Ranking variants of a minibinder against bacterial TsaE

The starting design was a 72-residue minibinder that the modelling could not place with confidence on its target, the bacterial tRNA threonylcarbamoyladenosine biosynthesis protein TsaE. All structures and binding outcomes here were computed predictions, with nothing measured at the bench.

Target sequence: MKDLPVTIHFNTLDELEKVSSELFKLGKDTPVWLFEGHMGAGKTTLIKALCKYLGVGSNVHSPTFSLVNEYVAEGNPVYHFDFYRIKDETEALDMGIEEYFDSGAYCFVEWPGKIESLWPAAYLYLNLRADENGMRILEVAKA

Starting binder: MTIMEAAAEELEKIDLTDDQKSRVFIRMRMIVRRIEEEFGKPGLMDELDVEDPGFRKLLREILLAFHKELQQ

Predicted structure:
């Protein structure tokens, strides 16, 4: 199924492996993934599941004092960015964000709106939210 | 029906490429998110009567305006 946009519903952590499989099918040739969603929507938990699906063996957590964490999946880098605390886009430029986006490695980006002018030409756009019952609603579009 | 589901339905009626539809959808989602954050009320835009024909006409006009903007 390649029709976009796609909406995926899930409730439990047990479903994250299946959701991950679906997302890698949708984003097969689009390594930069932009994660929108409010604080507490589950973005980091989803990113942990995606990294586990790729074979990352280390603990995955949002960067605390840096803008990026690097992980390794079967010898390939996987980058996890969190721009929540970024002061302005020049910090992203100073870290060489364009080289990360051009690397071909998966780049999972939280709070991408903070660097909207620096988004690559091609990306997977994910919006994650919870409804009043705690159901997770994940909207996926590909640019 | 949510505002974004209504937007997707209207986009399917417009003669645009899949890439153009996706980019307009993303712009619409970003705007909806900003509005709901400004008012502190998730789901606010889903309270609209999205099945109203007058609203659907306006929504289509908004989506076409986003397309025109994004072509720059």

Each round made one mutation in the working design, meaning the best variant up to that point, and was judged against it. Mutated positions always belong to the binder.

In round 1, R23I was expected to weaken the complex with the target. It replaced a long, positively charged side chain in helix 2 with a branched hydrophobic one. Neither version had a reliable placement, so no particular contact could be blamed.

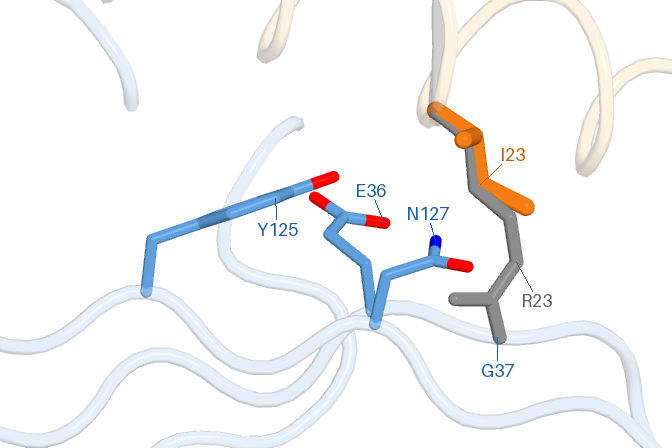
R23I near target E36, G37, Y125 and N127, with the old binder laid onto the new pose, the old side chain in gray, the new one in orange and target residues in blue. Each close-up shows one of several predicted models, with close polar atoms joined by dashes; the text follows the consensus of the predictions, so the two can differ.

Round 2 tried L48I, which the prediction classed as affinity-neutral. The swap kept this loop residue hydrophobic and only moved its branch point. The binder's position remained uncertain, and L48 was retained.

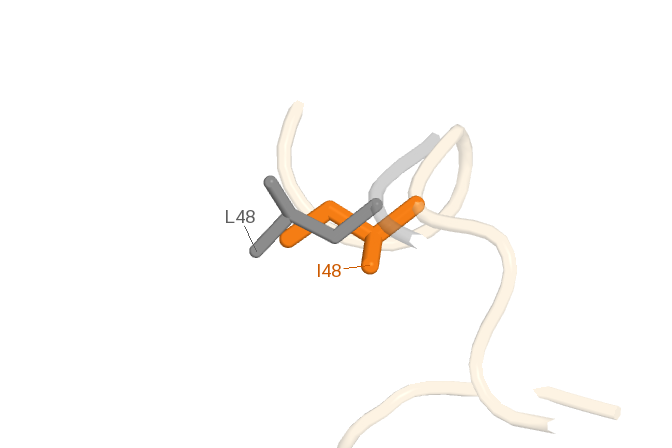
L48I, with no target residue close enough to be drawn.

With R34T in round 3, the binder was predicted to hold the target less firmly. Threonine removed a positive charge from helix 2 and generally suits helices less well than arginine, but the docking was too uncertain to say whether either mattered.

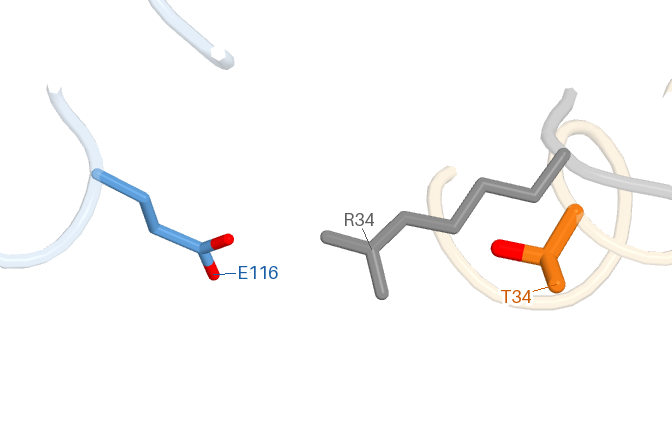
R34T with target E116.

In round 4, D19V was expected to weaken the complex. An acidic side chain in helix 2 became a small hydrophobic one. Again there were no trustworthy contacts to explain the result, and the aspartate stayed.

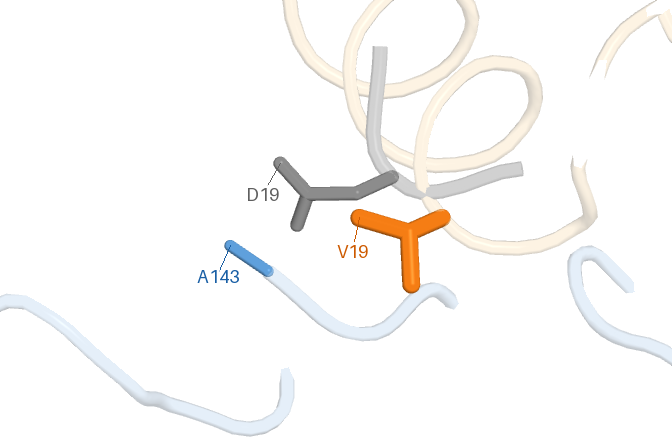
D19V with target A143.

Round 5 tested F25Y, computed to be affinity-reducing. It added just a hydroxyl to an aromatic ring on helix 2. Burying a hydroxyl without a partner can be costly, though with neither version reliably docked, that was only a possibility.

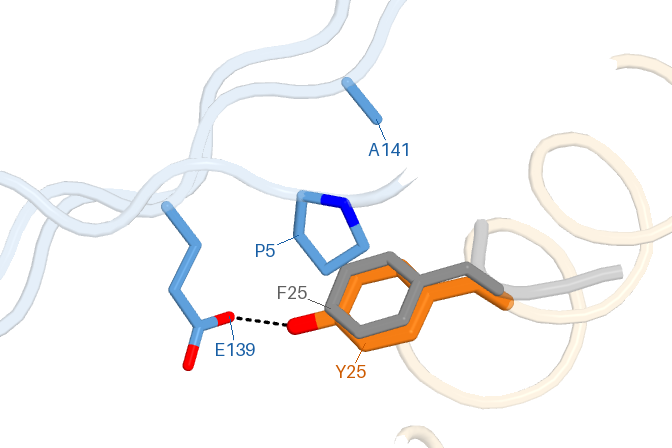
F25Y with target P5, E139 and A141.

With M4K in round 6, the modelled binder held the target less firmly. A flexible hydrophobic residue in helix 1 became a charged one. The binding mode was still unresolved, leaving the cause open.

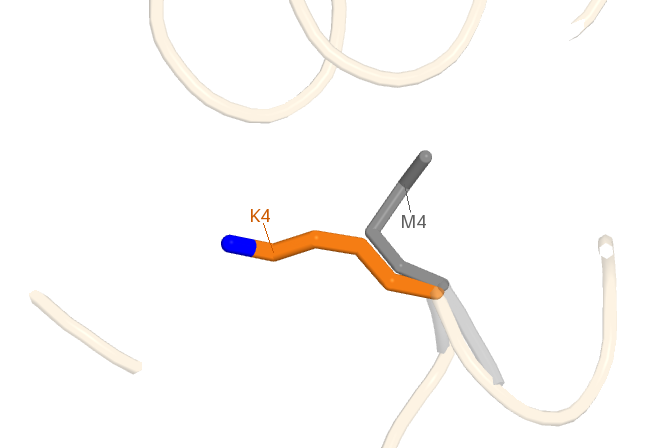
M4K, with the old binder laid onto the new pose and no target residue near enough to be drawn.

In round 7, R29F was expected to weaken the complex. Phenylalanine could offer none of the salt bridges or side-chain hydrogen bonds available to arginine at this helix 2 position, but neither model was certain enough to show such a loss. The starting sequence remained the working design.

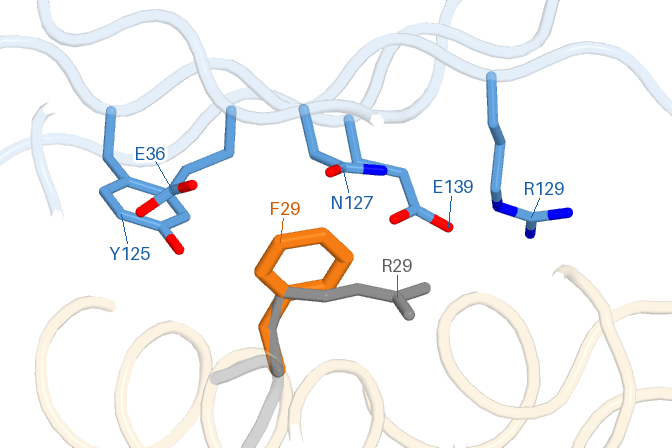
R29F with target E36, Y125, N127, R129 and E139.

Round 8 tried R27K, predicted to be affinity-enhancing. The mutation kept a positive charge on helix 2 while trading the broad guanidinium group for a smaller amine. The binder could now be placed with confidence, yet K27 made no consistent contact with the target, so the benefit may have been indirect. R27K was carried forward.

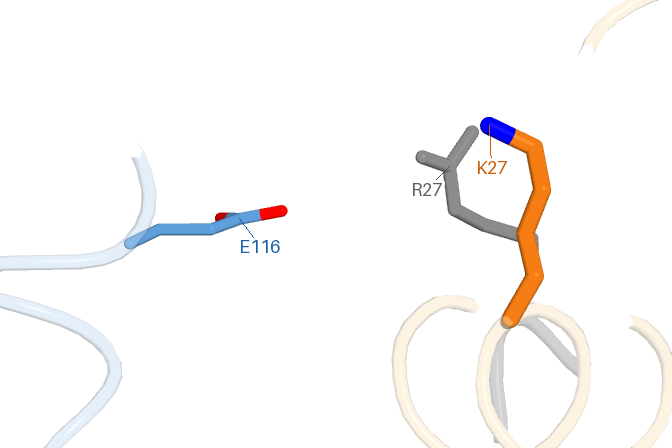
R27K with target E116.

With F25W in round 9, the binder was predicted to hold the target far more firmly. Phenylalanine had rested against target P5, and tryptophan kept that contact while also reaching E139 and A141 on a target strand. The larger ring probably filled the space between loop and strand better. Tyrosine had fared worse in the starting background, which suggested that ring shape and polarity mattered as well as size. W25 joined the working design.

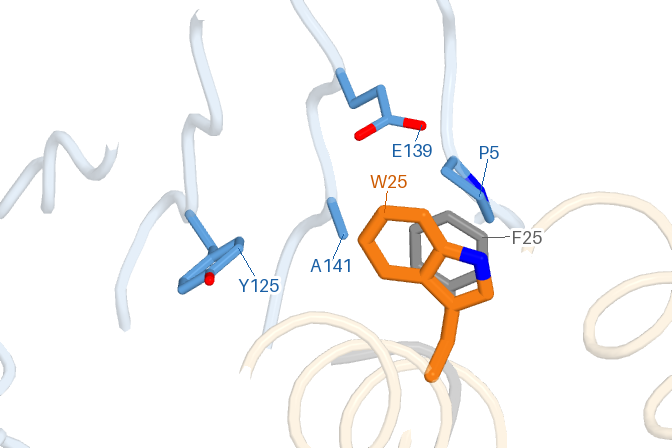
F25W with target P5, Y125, E139 and A141.

In round 10, R33N was expected to strengthen the complex. The arginine, on helix 2, had lain against target E36 and formed a salt bridge with it. Asparagine gave that up and hydrogen bonded to target N127. A short, neutral amide may have suited this spot because it has less flexibility to lose on binding and no charge to strip of water. The mutation was kept.

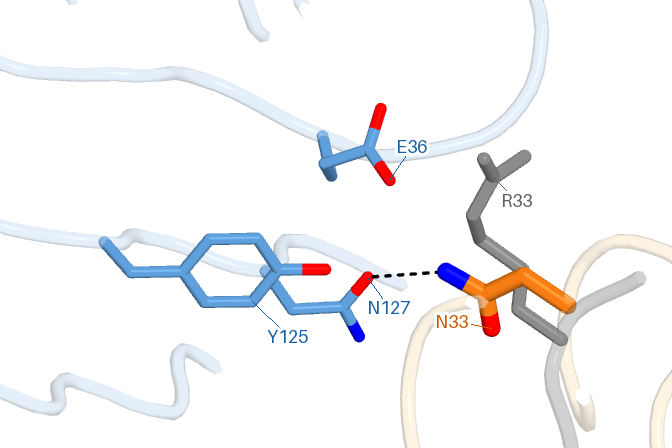
R33N with target E36, Y125 and N127.

Round 11 tested E12K, which came out as affinity-neutral in the prediction. The helix 1 glutamate had leaned on target M1, whereas lysine found no lasting partner. Meanwhile, binder D18 picked up contact with M1 and was no longer close to the like-charged target D3. These changes may have offset one another, and the working design kept E12.

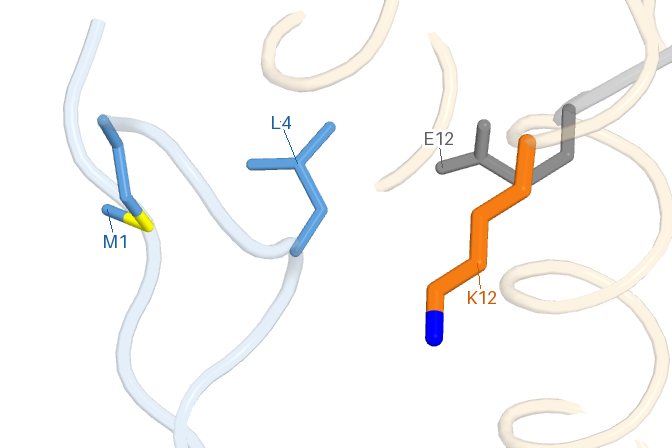
E12K with target M1 and L4.

With S22W in round 12, the modelled binder held the target far less firmly. The serine on helix 2 had hydrogen bonded to the backbone of target K142. Tryptophan lost that bond and pressed against target D3, L4, P5 and A141. Elsewhere, binder D18 moved from target D3 to M1, binder I26 met target W119, and binder P42 met target H38. Such scattered changes suggested that the bulky ring had shifted the binder's seating, with the new packing a poor substitute for the close polar fit. S22 stayed.

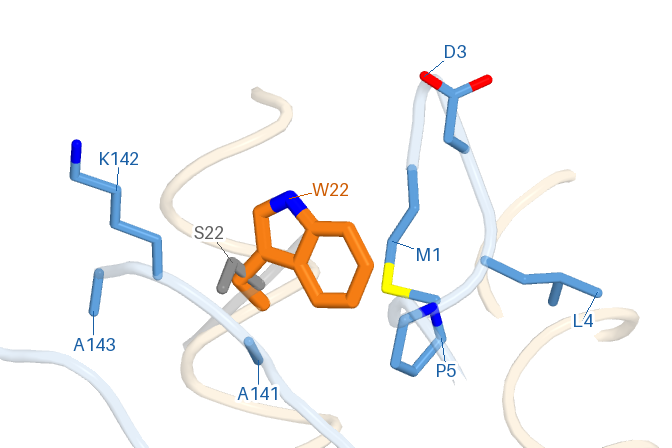
S22W with target M1, D3, L4, P5, A141, K142 and A143.

In round 13, N33D was expected to weaken the complex greatly. Both side chains hydrogen bonded to target N127, so the contacts alone did not explain the drop. Aspartate is nearly the same shape as asparagine, making its negative charge the likely problem at a site that included target E36 and E139. N33 was retained.

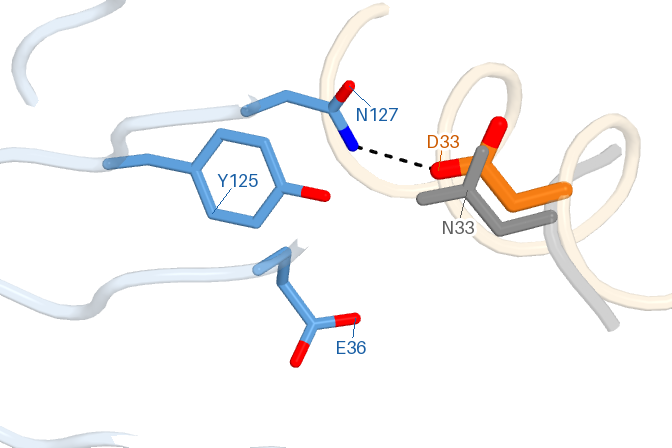
N33D with target E36, Y125 and N127.

Round 14 tried E12R, computed to be affinity-enhancing. The glutamate's contact with target M1 gave way to a glancing one between arginine and target L4, and binder D18 again lost its unfavorable proximity to target D3. That relief could not be the whole explanation, because lysine had provided it with no predicted gain. Arginine's longer reach may have helped, although the contact evidence was thin. R12 went into the working design.

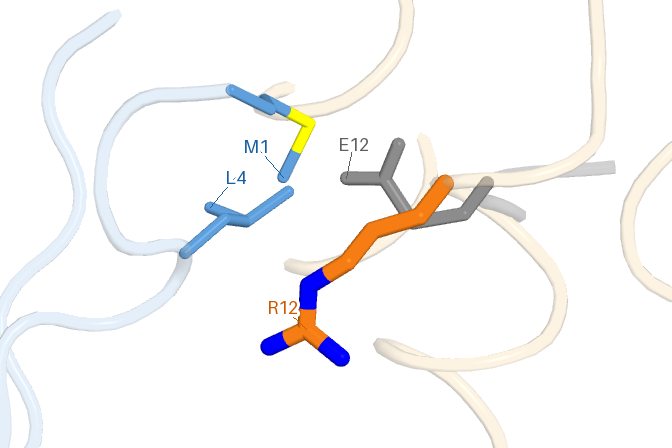
E12R with target M1 and L4.

With R23L in round 15, the binder was predicted to hold the target less firmly. Arginine had hydrogen bonded to the backbone of target A121 and lain against A143. Leucine only grazed target Y123 and A143, and binder W25 lost a contact it had by then made with target L4. Neither leucine nor the isoleucine of round 1 can donate a side-chain hydrogen bond, so both results were consistent with a need for a long polar donor. R23 stayed.

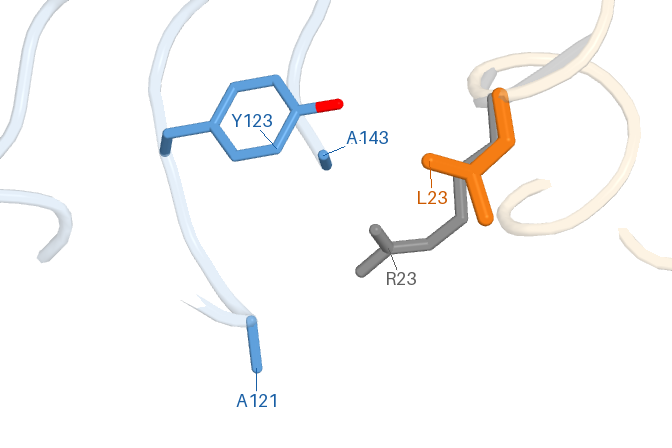
R23L with target A121, Y123 and A143.

In round 16, M30V was expected to leave the strength of the complex about unchanged. Methionine had stretched from helix 2 across target E116, W119 and Y125, while the shorter valine reached only Y125. Binder R34 gained a salt bridge with target E116, which may have compensated for the lost packing. The working design kept M30.

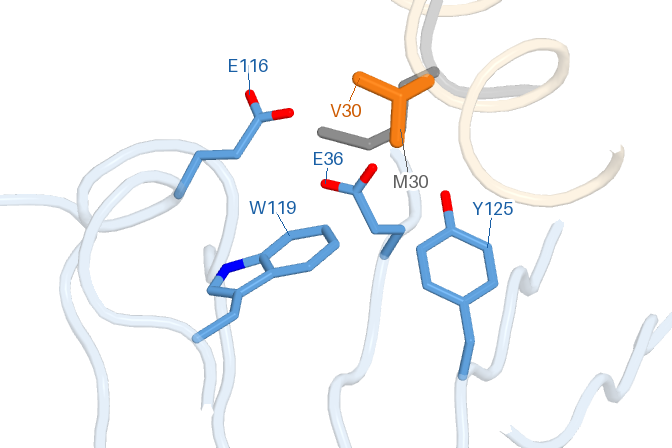
M30V with target E36, E116, W119 and Y125.

Round 17 tested I26S, predicted to be affinity-reducing. The helix 2 isoleucine had nestled against target Y123, Y125 and A141, and serine retained only Y125. Binder M30 also lost its contact with that tyrosine, while binder D19 and S22 settled against target A143. A small polar side chain probably covered this hydrophobic patch too poorly for those additions to make up the difference. I26 was retained.

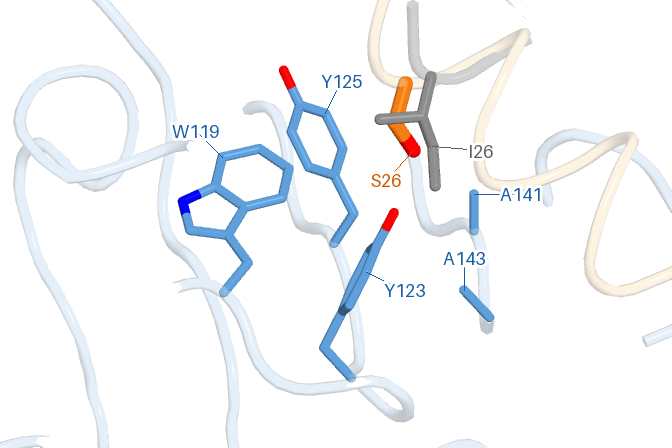
I26S with target W119, Y123, Y125, A141 and A143.

The best design overall was the one from round 14, carrying E12R, F25W, R27K and R33N. It ranked far above the start in predicted binding and had a confidently modelled interface.

Final binder: MTIMEAAAEELRKIDLTDDQKSRVWIKMRMIVNRIEEEFGKPGLMDELDVEDPGFRKLLREILLAFHKELQQ

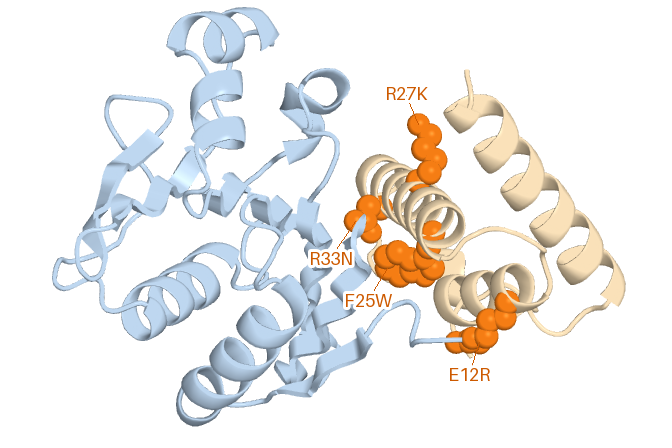
The whole final complex, with the target in pale blue, the binder in pale orange and the side chains that differ from the start as orange spheres.

For this target, the predictions favored a binder that laid helix 2 across the strands bearing target Y123, Y125, N127, E139 and A141, with hydrophobic side chains in the middle of the contact. Binder position 25 did best with tryptophan, which in the final model spanned target L4, P5, Y125, E139 and A141. Position 26 favored a substantial hydrophobic side chain, such as isoleucine, against the tyrosines. Position 30 was more forgiving and accepted methionine or valine.

Around that center, the predictions favored well-placed polar groups: a small serine at binder position 22 for the backbone of target K142, a long arginine at 23 for the backbone of target A121, and a neutral asparagine at 33 for target N127. Binder R29 lay against target Y125 and N127 and formed a salt bridge with E139, despite sitting near the like-charged target R129. Arginine at binder position 12 and lysine at 27 were also preferred, for reasons the contacts left unclear.

The changes to avoid most, by these predictions, were a bulky ring at binder position 22 and a negative charge at 33. Hydrophobic replacements at 23 or 29, tyrosine at 25 and serine at 26 were also disfavored, as were M4K, D19V and R34T in the uncertainly docked starting design. Extra packing was no guarantee of better predicted binding: tryptophan helped where it extended an existing hydrophobic contact and hurt where it displaced a hydrogen bond to the target's backbone.